Side-chain changes in a nanobody against an XRE-family regulator

The starting design is a 118-residue nanobody modelled against helices and a loop of the XRE-family helix-turn-helix domain of a DNA-binding transcriptional regulator from Microbacterium sp. RURRCA19A. Nothing here has been made or assayed; all structures and binding effects are computed.

Target: MPSLVRQSDPMNVDEGEHALRRKRVASSIGIFIRETREEKGLSQDSVARISGLSTHAYGCLERGVSPSGRDANPTIDTLLRVSEALEIDLYAIWRIGIRGWQRYSPR

Starting design: EVQLVESGGGLVQPGGSLRLSCTASGMISVADEMGWYRQAPGNQRELAATIIGLRFPNYADSVKGRFTISRDKNTVYLQMNSLKPEDTAVYYCHLLNLTLSSLGIEYWGQGTQVTVSS

Here is the predicted structure of the unmutated complex.
């Protein structure tokens, strides 16, 4: 018997769930870097300058969005620079991202 | 140097609740990972719950929905509800440094006994 689970377009389903996970990852990273910066008493201006970002772009990163208003998708280089400015290892940011990605349950 | 001081263990009936706390003395970062591991007699130490930062927890499957980890900067808490005899163990506070200067250094508390028995 043929399967009743007929996928009309598995790329569309995968892209939708991927986008939701990426949104959670971006938001989680943004919250984490903001809280770390605030605990250190640093301004967004200060962290942006050290990281080589405009203050606007850095502020967007903390909100989980790109400057164009889409979900943030920073480069590895950007995350390295921000982690160095905050004096934390990129590994901490990566663990936050993994937790956001893995903790999502569509059900 | 960091020292971890635990409290809140004890004896409780099945279905009961306990709240553990652990305070770190010394230089820690909000970015460090803190949490709780447990060891029952005859078993290896195993993860119960950890938290990175102030709001990114992780739980062992055996405690999900019953345990809640939370954290102020230097103090981590474990609210343990619906306790079962299987939760009987020594609970150890744990800290993993995730800062650039101290990456990977771990600290352990001396442990606090939790006993769930009718």

Numbering is sequential along each chain, not by an antibody scheme. In the binder's CDR1, Glu33 forms salt bridges with target Arg95 and Arg99. In CDR2, Ile52 and Phe56 cover target Phe32 and Ile96, while Arg55 pairs with target Glu35. Framework Lys73 pairs with target Glu39, and the CDR3 leucines lie along the target's Glu87 to Asp89 loop.

Candidate 1, Leu98 to Tyr in CDR3 — predicted effect: favorable for binding. Tyrosine keeps leucine's backbone hydrogen bond with target Asp89 and its packing against Tyr91 and Ala92, and adds a hydrogen bond to target Arg95. Its polar tip probably accounts for the gain. Tyr98 is carried forward.

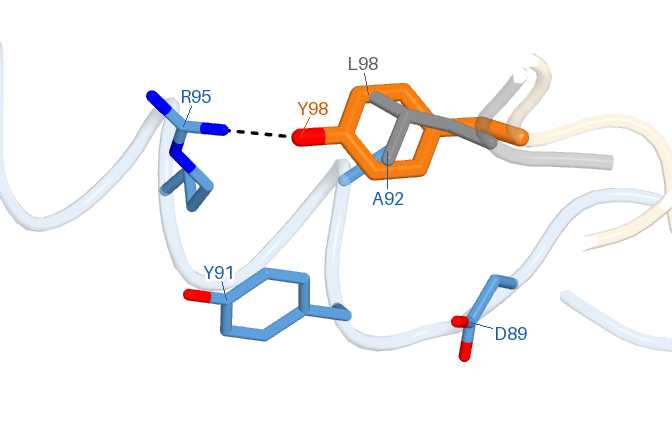
Leu98 to Tyr beside target Asp89, Tyr91, Ala92 and Arg95, with the old side chain gray, the new one orange and target residues blue. In every panel, a dashed line is a polar contact in that particular model; only those that persist from model to model count as bonds in the text.

Predicted affinity following Ala31 to His in CDR1 turns out much lower. Alanine rests against target Phe32, whereas the histidine candidate cannot be placed reliably on the target. A polar ring may not fit where a methyl group does. Ala31 stays.

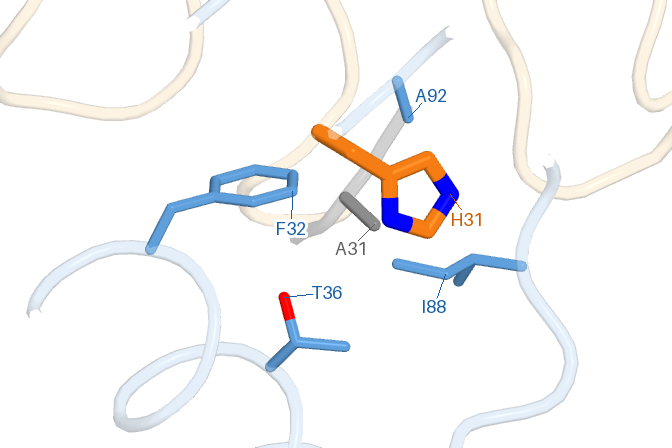
Ala31 to His near target Phe32, Thr36, Ile88 and Ala92.

Flagging Ile51 to Ser in CDR2 with Leu103 to Phe in CDR3 — predicted to bind more loosely than the best design so far. Ile51 grazes target Arg99; serine makes no lasting contact. Phenylalanine keeps leucine's contact with target Asp89 and also reaches Tyr91. However, binder Ile52 leaves target Phe32, and binder Phe56 loses its backbone bond to target Arg99. Ile51 may support CDR2's shape, though neither change is isolated. Both are dropped.

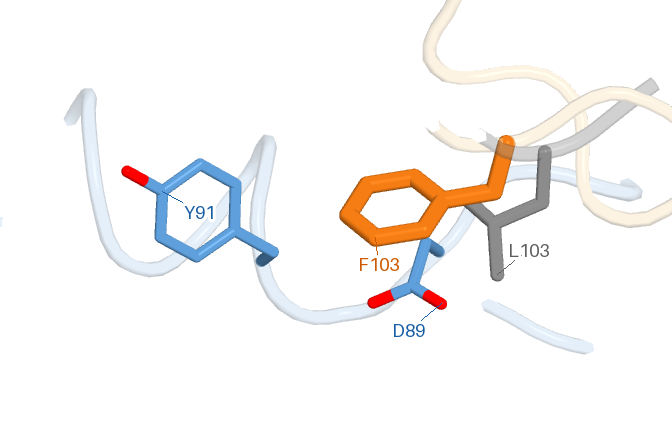
Leu103 to Phe beside target Asp89 and Tyr91.

Introducing Ser29 to His into CDR1 leaves predicted affinity about unchanged. Serine's hydrogen bond to target Glu39 gives way to a glancing contact, while binder Val30 picks up packing against target Glu35. The loss and gain may cancel. Ser29 stays.

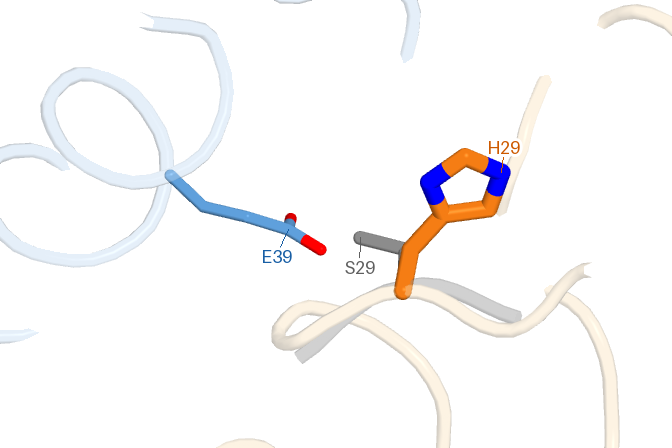
Ser29 to His beside target Glu39.

With Arg55 to Glu in CDR2 and Leu100 to Tyr in CDR3, the binder is predicted to fall far short of the best design so far. Before the changes, Arg55 pairs with target Glu35, and Leu100 lies along target Glu87, Ile88 and Asp89; afterward, no dependable binding arrangement emerges. Repulsion between the glutamates is plausible, but tyrosine's bulk could also contribute. Neither is kept.

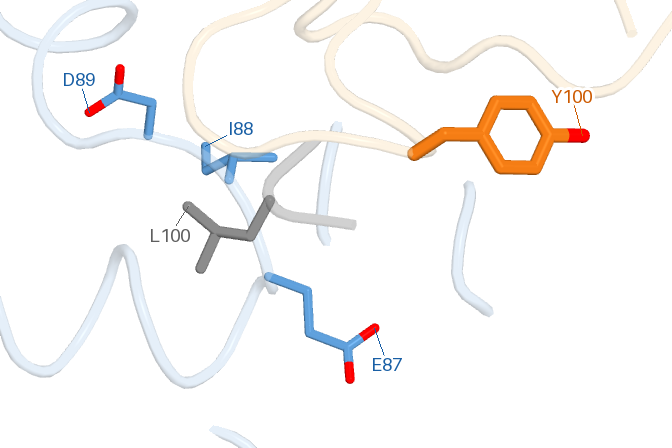
Leu100 to Tyr, overlaid on the earlier design's pose, with target Glu87, Ile88 and Asp89.

Val30 to Pro in CDR1 with Thr99 to Asp in CDR3 is expected to render the binder far less potent at binding. Val30 contacts target Glu39 and hydrogen-bonds to it through the backbone, while Thr99 brushes target Glu87 and Ile88. The candidate's placement is too uncertain to assign contacts. Proline lacks a backbone NH, and aspartate brings negative charge toward an acidic loop, so either could be responsible. Both are dropped.

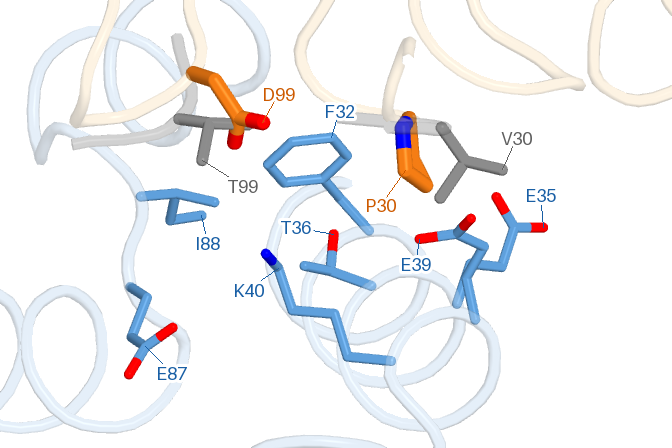
Val30 to Pro and Thr99 to Asp, with target residues including Glu39, Glu87 and Ile88.

Candidate 7, Thr99 to Ala — predicted effect: roughly neutral for binding. Alanine skims target Glu87 and Ile88 just as threonine does, suggesting that the hydroxyl contributes little. Binder Val30 loses its backbone bond to target Glu39 without evident cost. Thr99 stays.

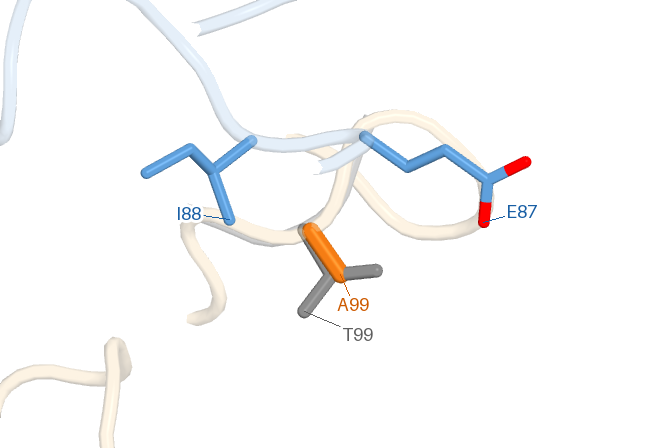
Thr99 to Ala beside target Glu87 and Ile88.

Computed affinity following Val30 to Ile turns out higher. Isoleucine preserves the packing and backbone bond at target Glu39 and extends to Glu35 and Thr36, while binder Ala31 gains contact with target Ile88. The extra carbon appears to fill space along the helix. Ile30 is carried forward.

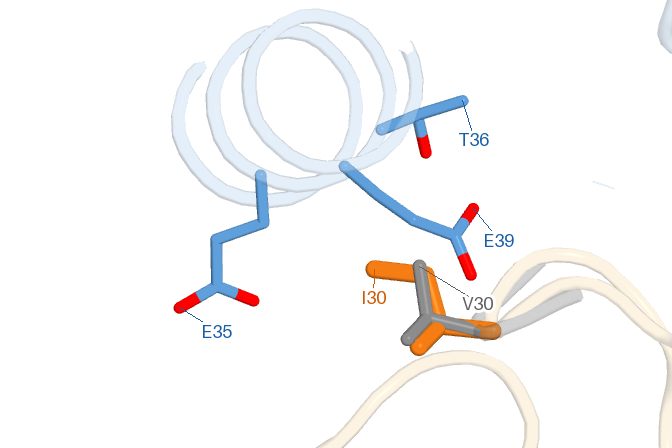
Val30 to Ile against target Glu35, Thr36 and Glu39.

Flagging Phe56 to Val in CDR2 — modelled as looser than the best design so far. The ring spans target Ser28, Ile31, Phe32 and Ile96. Valine contacts target Ile96 and Arg99 and keeps the backbone bond to Arg99, but no longer reaches the others. Uncovering that largely hydrophobic patch probably explains the decline. Phe56 stays.

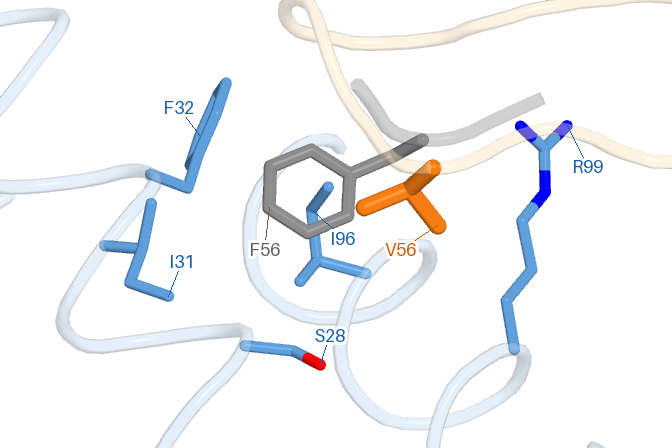
Phe56 to Val among target Ser28, Ile31, Phe32, Ile96 and Arg99.

Introducing Phe56 to Leu and Tyr59 to Lys into CDR2 sharply decreases predicted affinity. No trustworthy complex emerges. Leucine may cover the hydrophobic patch less well than the ring, and Tyr59, despite having no regular target contact, may support the binder's own structure. Their effects cannot be separated, and neither change is kept.

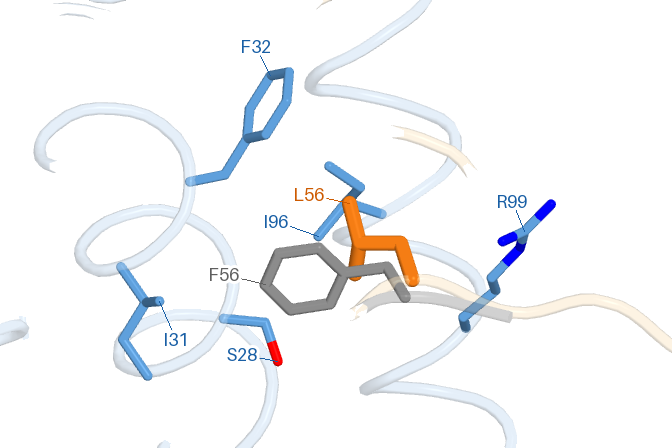
Phe56 to Leu, overlaid on the earlier design's pose, with target Ser28, Ile31, Phe32, Ile96 and Arg99.

With Leu100 to Arg in place, the binder is predicted to underperform the best design so far. Arginine retains the backbone bond to target Glu87 and the packing against Glu87 and Ile88, but trades Asp89 for Glu84. Binder Tyr98 also loses its packing against target Asp89. No salt bridge forms despite the acidic neighbors, so the charge seems to offer little in return. Leu100 stays.

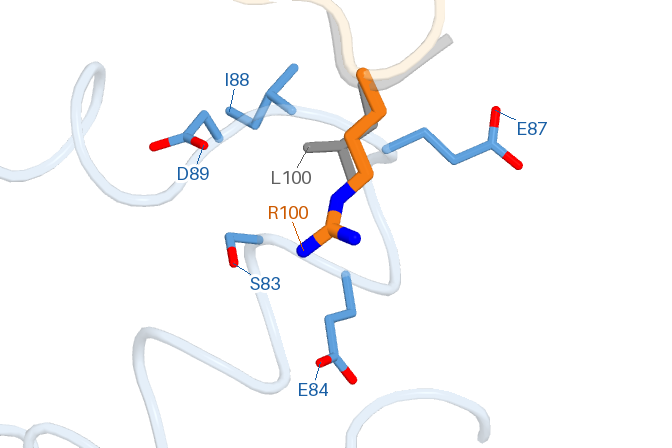
Leu100 to Arg near target Ser83, Glu84, Glu87, Ile88 and Asp89.

Ser102 to Arg with Leu103 to Arg, both in CDR3, is expected to make the binder more potent at binding. Binder Arg103 keeps leucine's packing against target Asp89 and adds a salt bridge to it. Position 102 has no persistent target contact before or after. The new charge pair is a plausible explanation, though the changes are not tried separately. Both are carried forward.

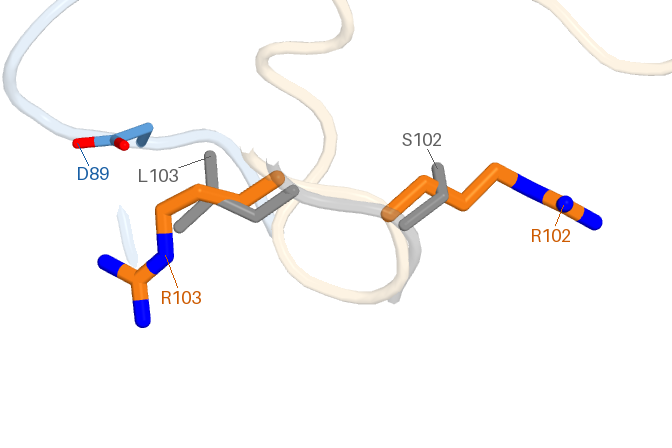
Leu103 to Arg and Ser102 to Arg, with target Asp89.

Candidate 13, Ser29 to His on the updated design — predicted effect: strongly unfavorable for binding. Serine's hydrogen bond to target Glu39 disappears, histidine instead bonds to and rests against target Glu35, and the binder sits differently. The same change is about neutral in candidate 4, so its effect apparently depends on the intervening changes, perhaps neighboring Ile30. Ser29 stays.

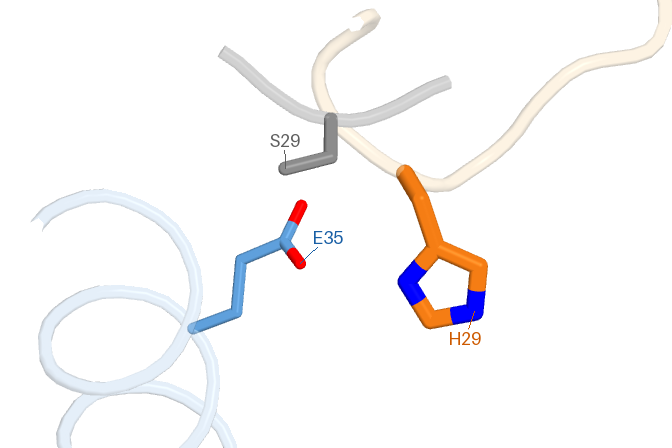
Ser29 to His beside target Glu35, with the old binder overlaid on the new pose.

Predicted affinity following Asn58 to Asp in CDR2 and Glu106 to Gln in CDR3 turns out higher. Position 58 lies against target Arg99 either way, position 106 makes no stable target contact, and binder Ala31 loses touch with target Ile88. These contacts do not explain the gain, although aspartate may suit the positive charge nearby. Both changes are carried forward.

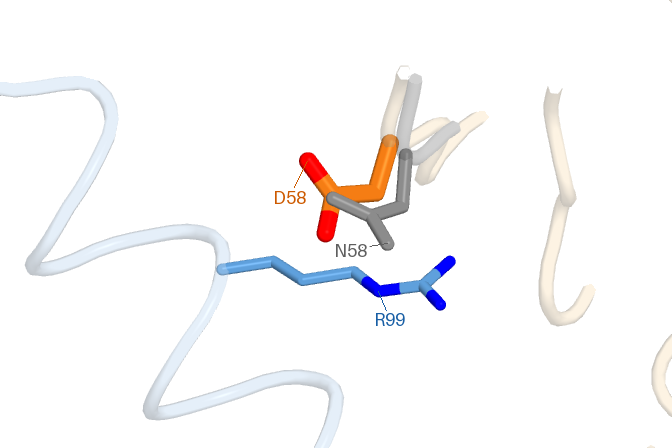
Asn58 to Asp beside target Arg99.

Flagging Ile52 to Tyr in CDR2 — predicted to be looser than the best design so far. Tyrosine still meets target Arg95, Ile96 and Arg99 but loses Phe32. Target Arg99 gives up its salt bridge with binder Glu33 and its hydrogen bonds with Thr50 and Phe56, bonding to the binder's Pro57 backbone instead. The larger ring seems to disturb this network. Ile52 stays.

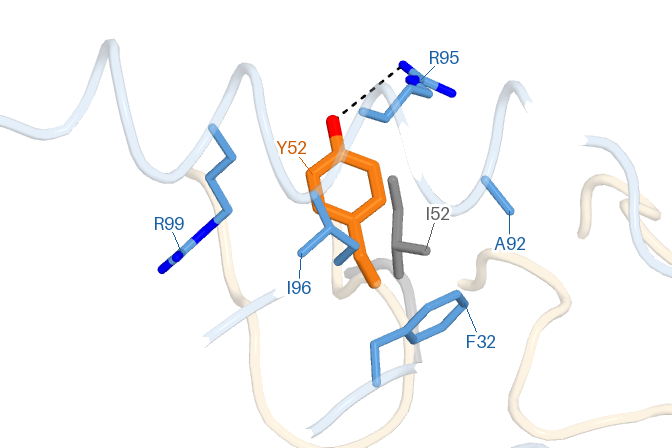
Ile52 to Tyr among target Phe32, Ala92, Arg95, Ile96 and Arg99.

Glu33 to Leu in CDR1 is expected to render the binder much less potent at binding. The salt bridges to target Arg95 and Arg99 vanish, leaving only faint contact with Arg95. Binder Thr50 and Phe56 lose their hydrogen bonds to target Arg99, and binder Tyr98 its backbone bond to target Asp89. The carboxylate probably both offsets and positions these arginines. Glu33 stays.

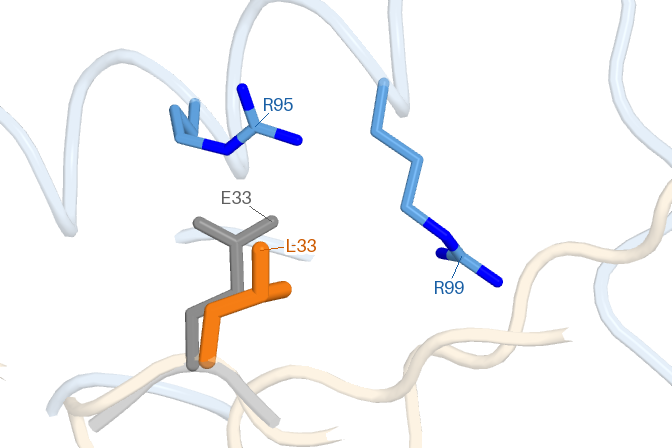
Glu33 to Leu beside target Arg95 and Arg99.

The best design overall is candidate 14, carrying Ile30, Asp58, Tyr98, Arg102, Arg103 and Gln106. It is predicted to bind far better than the starting design, with a confidently modelled interface.

Final design: EVQLVESGGGLVQPGGSLRLSCTASGMISIADEMGWYRQAPGNQRELAATIIGLRFPDYADSVKGRFTISRDKNTVYLQMNSLKPEDTAVYYCHLLNYTLSRRGIQYWGQGTQVTVSS

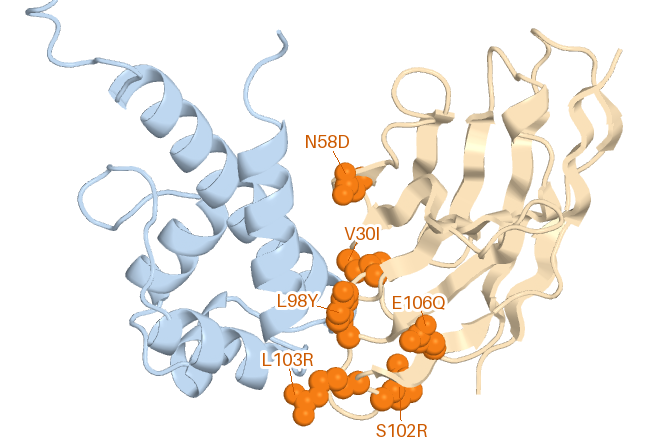
The final complex, with the target pale blue, the binder pale orange and side chains that differ from the start as orange spheres.

Against this target, the predictions favor an acid at binder position 33 facing target Arg95 and Arg99, supported by hydrogen bonds from Thr50 and Tyr98. Beside it, they favor isoleucine at 52 and an aromatic ring at 56 over target Phe32 and Ile96, a small residue at 31, and isoleucine at 30. Leucine at 100 suits the target loop. The best design also meets target Glu35, Glu39 and Asp89 with basic side chains at 55, 73 and 103, though none is varied alone.

The predictions discourage removing the charge at 33, placing rings at 31 or 52, shrinking 56, or putting arginine at 100 merely because acids are close. Serine is the safer residue at 29, where a histidine tolerated in one design is predicted to be costly in another.